The target is the effector-binding domain-containing protein of a bacterial transcription activator. The site combines helices, strands and loops, with aromatic and aliphatic side chains set among many acidic ones.

Target sequence: MKRTIGYNQTLQFEHVISRYYITNSEETGQCFEDAMKTIFDAGYSLAENFFYSTNSDIRDEEELLIQVFLPVNEQNQDNLPEDYRFQTYFQVNNLLATRVKGDSSNGFSEALGDLLGYVVETELEVTSPIFYCPEVVNEVVYTDLMIGVKPTSE

Starting minibinder, 67 residues: SFFEDMTEEEIREKAEELSELFKGKIPVEIVMEAIRFLIENGLLKNGDEIANITLLRYLFKIYKQYQ

The structures and outcomes here are all computed, with no measured affinities behind them. Each design is compared with the working design, meaning the best so far.

The first replacement, T54Y in the binder's third helix, leaves predicted affinity about the same. Threonine rests against target V141. Tyrosine keeps that contact, reaches G102 and Y142, and hydrogen-bonds to T143, but the larger footprint brings no net benefit, so T54 stays.

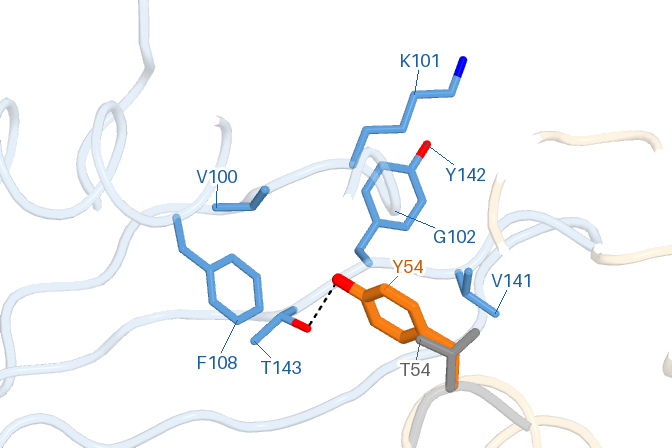
T54Y, with the old side chain in gray, the new one in orange, and target residues including G102, V141, Y142 and T143 in blue. Dashes in these pictures mark polar contacts in a single prediction; the text counts only contacts that most of the models share.

With E49D, in the loop before helix 3, predicted affinity is again essentially unchanged. Glutamate touches target T28 and hydrogen-bonds to Y52. The shorter aspartate instead hydrogen-bonds to T28, touches E26 and pairs its backbone with that of S25. It looks like an even trade, and is not kept.

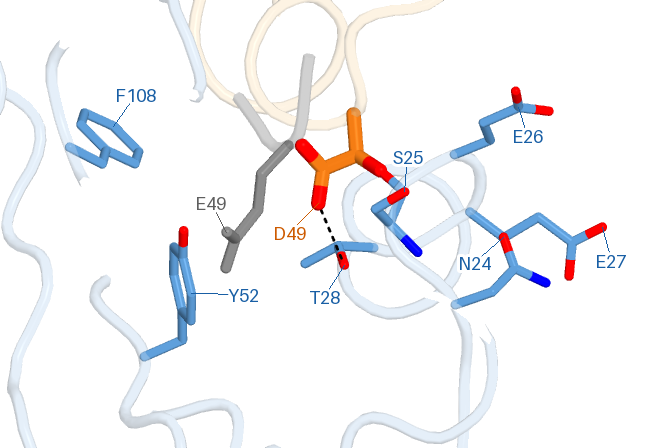
E49D beside target S25, E26, T28 and Y52.

K23L, in the loop after helix 1, makes no appreciable difference to predicted affinity. Leucine preserves the packing against target F40 but gives up the salt bridge to D41. That charge pair may be worth little, as is common where water competes for it. The starting sequence remains the working design.

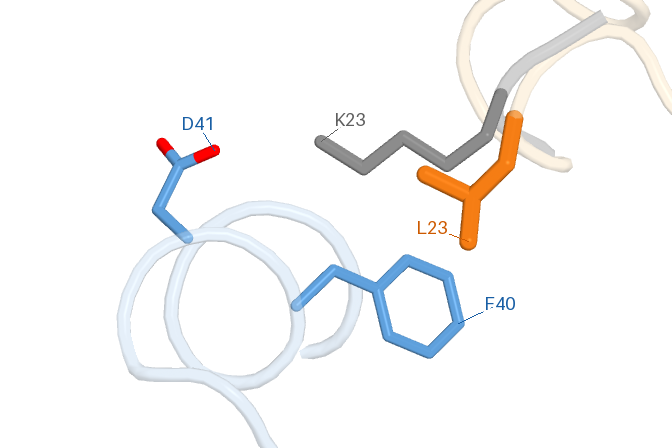
K23L with target F40 and D41.

Predicted affinity decreases sharply with F60I in helix 3. Phenylalanine lies against the target loop at L46 and E48, whereas the isoleucine design cannot be placed reliably on the target. A shorter, branched side chain probably cannot stand in for the broad ring.

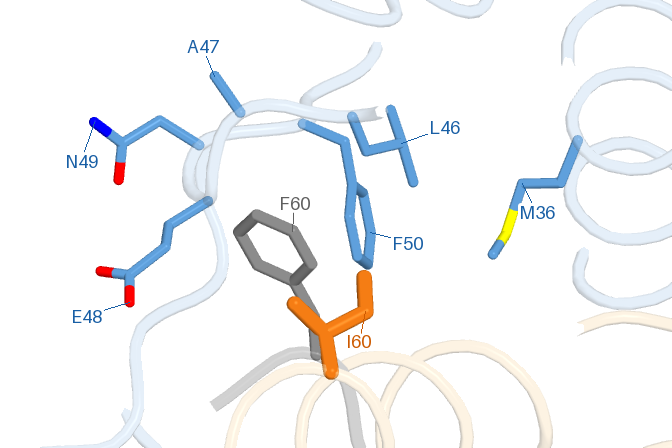
F60I near target L46, E48, N49 and F50.

L18R, in helix 1, gives much lower predicted affinity. Leucine only grazes target E33, and although arginine might seem a natural partner for that acid, no dependable binding arrangement emerges. Leucine may matter mainly for the binder's own packing.

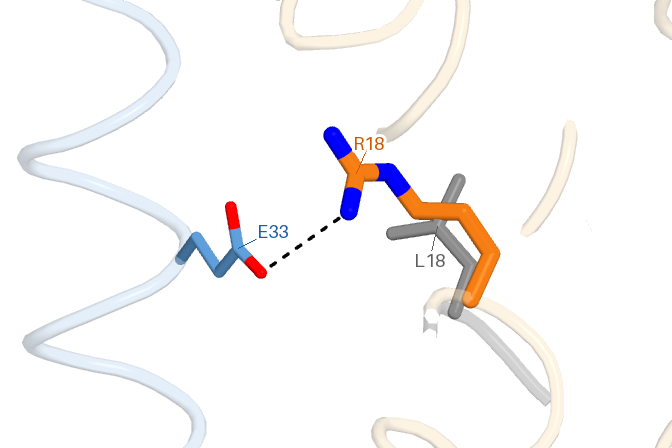
L18R next to target E33.

For N52Y in helix 3, predicted affinity is far lower. Asparagine sits against G29 on a target helix, and with tyrosine the modelled complex becomes uncertain. Glycine allows a close approach, so there may simply be no room for a ring.

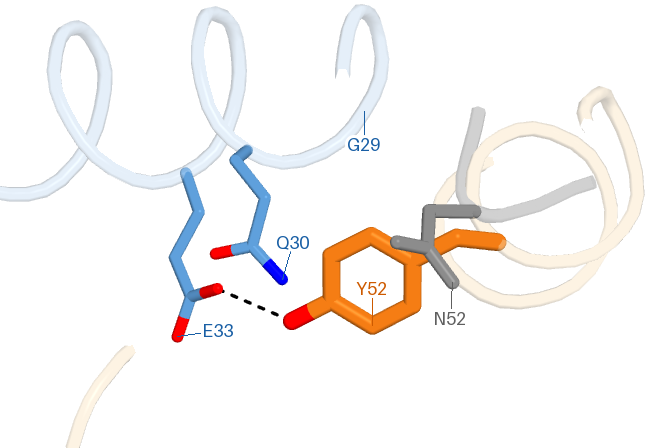
N52Y facing target G29, Q30 and E33.

L43Q, in the loop between helices 2 and 3, increases predicted affinity greatly. Leucine makes a nonpolar contact with target V141, while glutamine lies against V140 and hydrogen-bonds to the V141 backbone. An amide can satisfy an exposed backbone group on a strand as leucine cannot, which plausibly explains the gain. Binder R57 loses its contact with target F50 along the way. This becomes the working design.

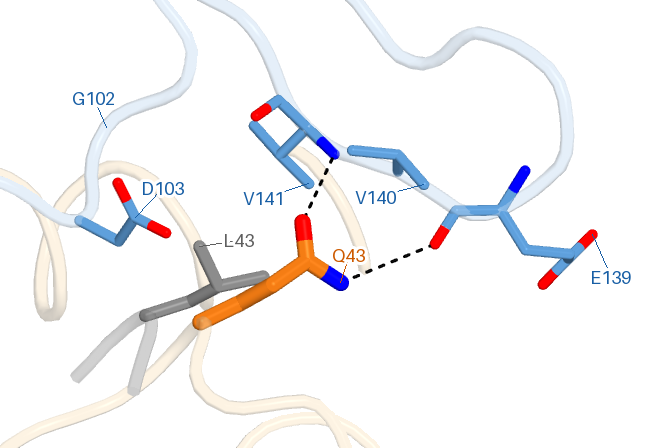
L43Q alongside target E139, V140 and V141.

Adding E49H makes predicted affinity higher. In the Q43 background, the glutamate no longer holds a consistent target contact, whereas histidine settles against S25. Removing a negative charge near target E26 and D103 may also help. The working design now carries L43Q/E49H.

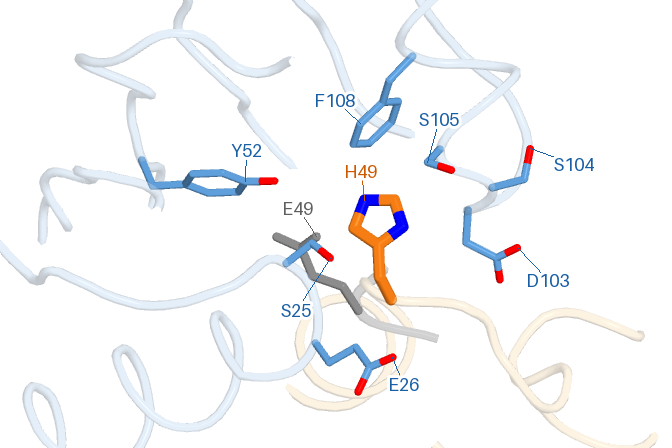
E49H with target S25, E26, Y52 and D103.

Predicted affinity decreases when H49K is applied. Lysine loses target S25 and finds no lasting partner. Binder I50 also leaves target F108, although binder T54 gains a hydrogen bond to D103. Histidine's advantage therefore seems to involve its shape as well as the loss of an acid, and H49 stays.

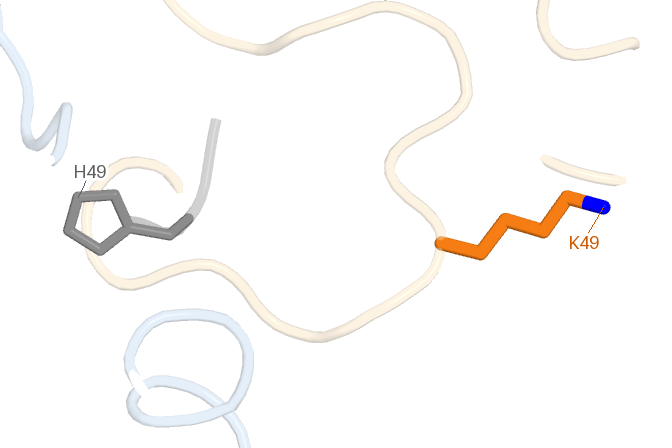
H49K, with the old binder overlaid on the new pose and no target residue close enough to draw.

R57D in helix 3 brings a large decrease in predicted affinity. Arginine forms a salt bridge with target E135, hydrogen-bonds to N49 and the P134 backbone, and lies against V136 and V141. The aspartate design has no trustworthy placement, presumably because the side chain is too short for that network and is repelled by E135.

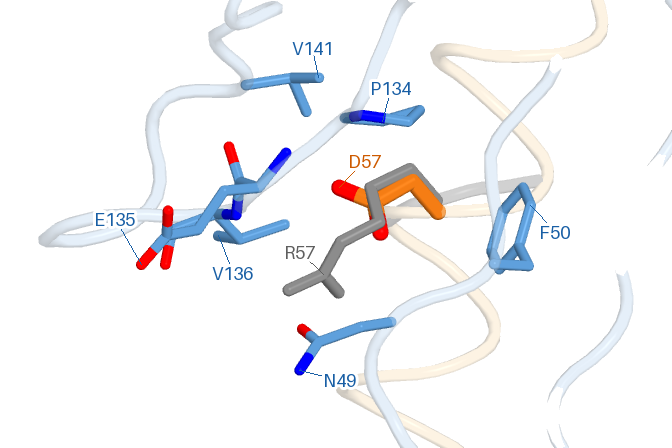
R57D among target N49, P134, E135 and V136.

Predicted affinity is much lower with the loop replacement G42K. Glycine just brushes target D103, and lysine makes no persistent contact. Binder Q43 gains a hydrogen bond to the target E139 backbone, but H49 leaves S25, and R57 loses packing against target N49 and E135. Glycine may permit a loop shape that lysine disturbs.

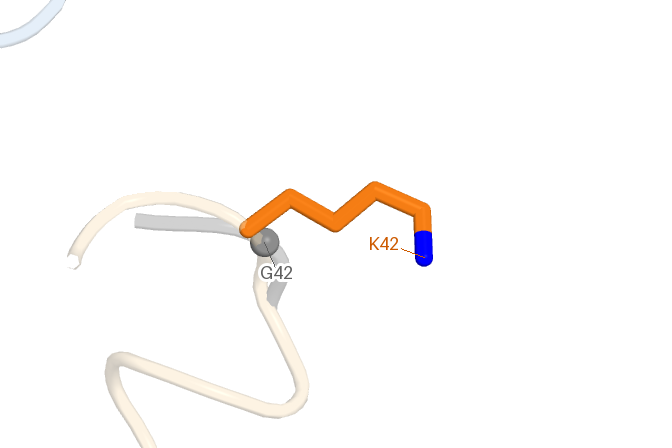
G42K, with no target residue near enough to be shown.

L18N decreases predicted affinity substantially. The marginal contact with target E33 disappears, binder R57 loses packing against target E135, and binder F60 parts from target N49. Such distant changes suggest that a polar residue here unsettles how the helices sit together.

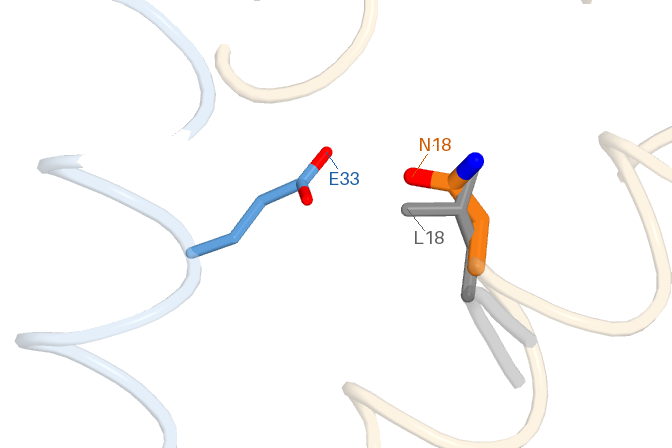
L18N and target E33.

With I53Y in helix 3, predicted affinity is far lower. Isoleucine fits against target T28, F32 and Y52. Tyrosine gives up T28, keeps the two aromatics, adds F50 and P134, and hydrogen-bonds to the Y132 backbone. These contacts do not explain the loss, though fitting a large, polar-tipped ring into this largely hydrophobic patch could carry a cost.

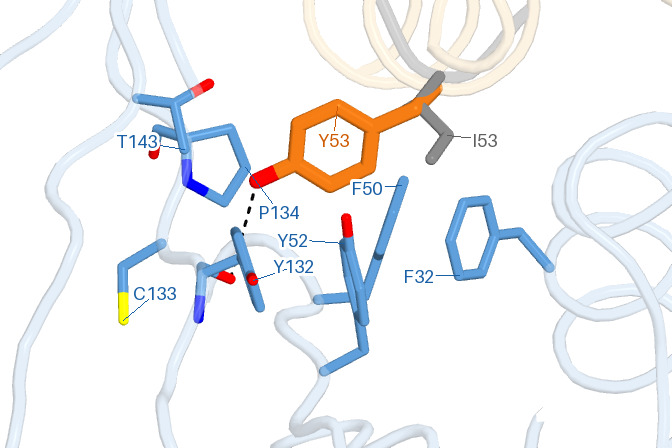
I53Y surrounded by target F32, F50, Y52, Y132 and P134.

L18F gives lower predicted affinity. The ring makes fuller contact with target E33 than leucine does, but the salt bridge from binder K14 to E33 is lost. The penalty is smaller than with arginine or asparagine, consistent with a position that prefers a hydrophobic residue of leucine's size.

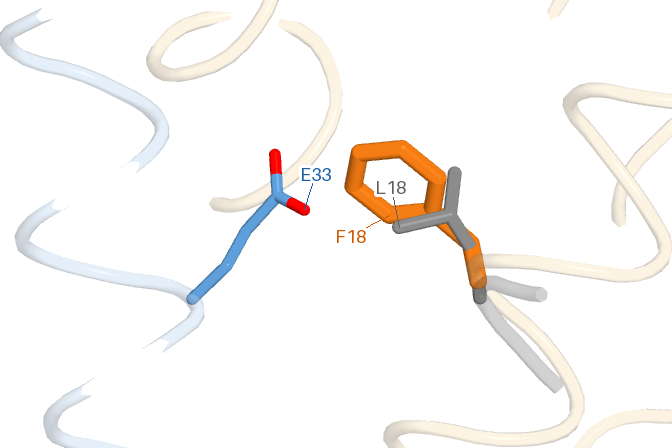
L18F beside target E33.

Predicted affinity decreases with T54W. Tryptophan keeps target V141, adds G102 and F108, and hydrogen-bonds to T143. Meanwhile, binder R57 loses target V141 and binder F60 loses target N49, so the bulk may shift helix 3 enough to outweigh the added contacts.

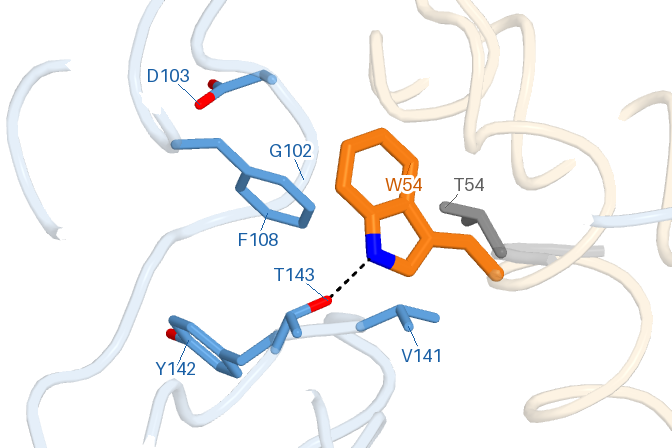
T54W with target G102, F108, V141 and T143.

T54F also results in lower predicted affinity. Phenylalanine adds target G102 to the V141 contact, but the same R57 and F60 contacts go, as does that between binder F22 and target M36. Tyrosine was neutral here in the starting background, so an aromatic ring appears at best to break even.

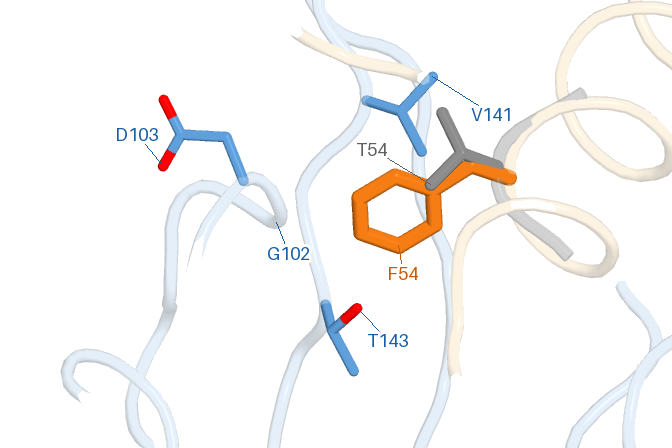
T54F near target G102, D103, V141 and T143.

The best design overall is L43Q/E49H, with a confidently modelled interface and much higher predicted affinity than the start.

Its sequence: SFFEDMTEEEIREKAEELSELFKGKIPVEIVMEAIRFLIENGQLKNGDHIANITLLRYLFKIYKQYQ

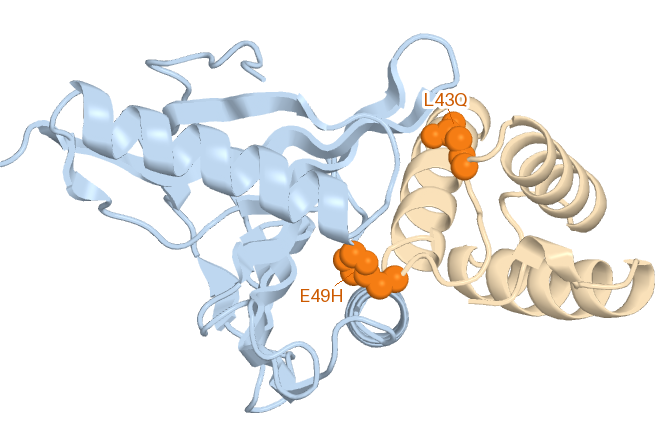
The final complex, with the target in pale blue, the binder in pale orange, and the L43Q/E49H side chains as orange spheres.

For this target, the predictions favor an interface centred on helix 3: a compact hydrophobic I53 against target F32 and Y52, a long, positive R57 reaching N49, P134 and E135, and an aromatic F60 over L46 and E48. In the preceding loop, they favor glutamine at 43 to bond with the target V141 backbone, histidine at 49 against S25, and glycine at 42. Leucine is preferred at 18 despite its minimal target contact. Binder L21 and F22 cover target M36, and binder Y58 and K61 engage target E139, though these positions were not varied.

The predictions argue against aromatic bulk at 52 and 53, give no reason to enlarge T54, and strongly disfavor an acid at 57. They also discourage adding positive charge merely because the site is acidic, since doing so at 18, 42 or 49 decreases predicted affinity.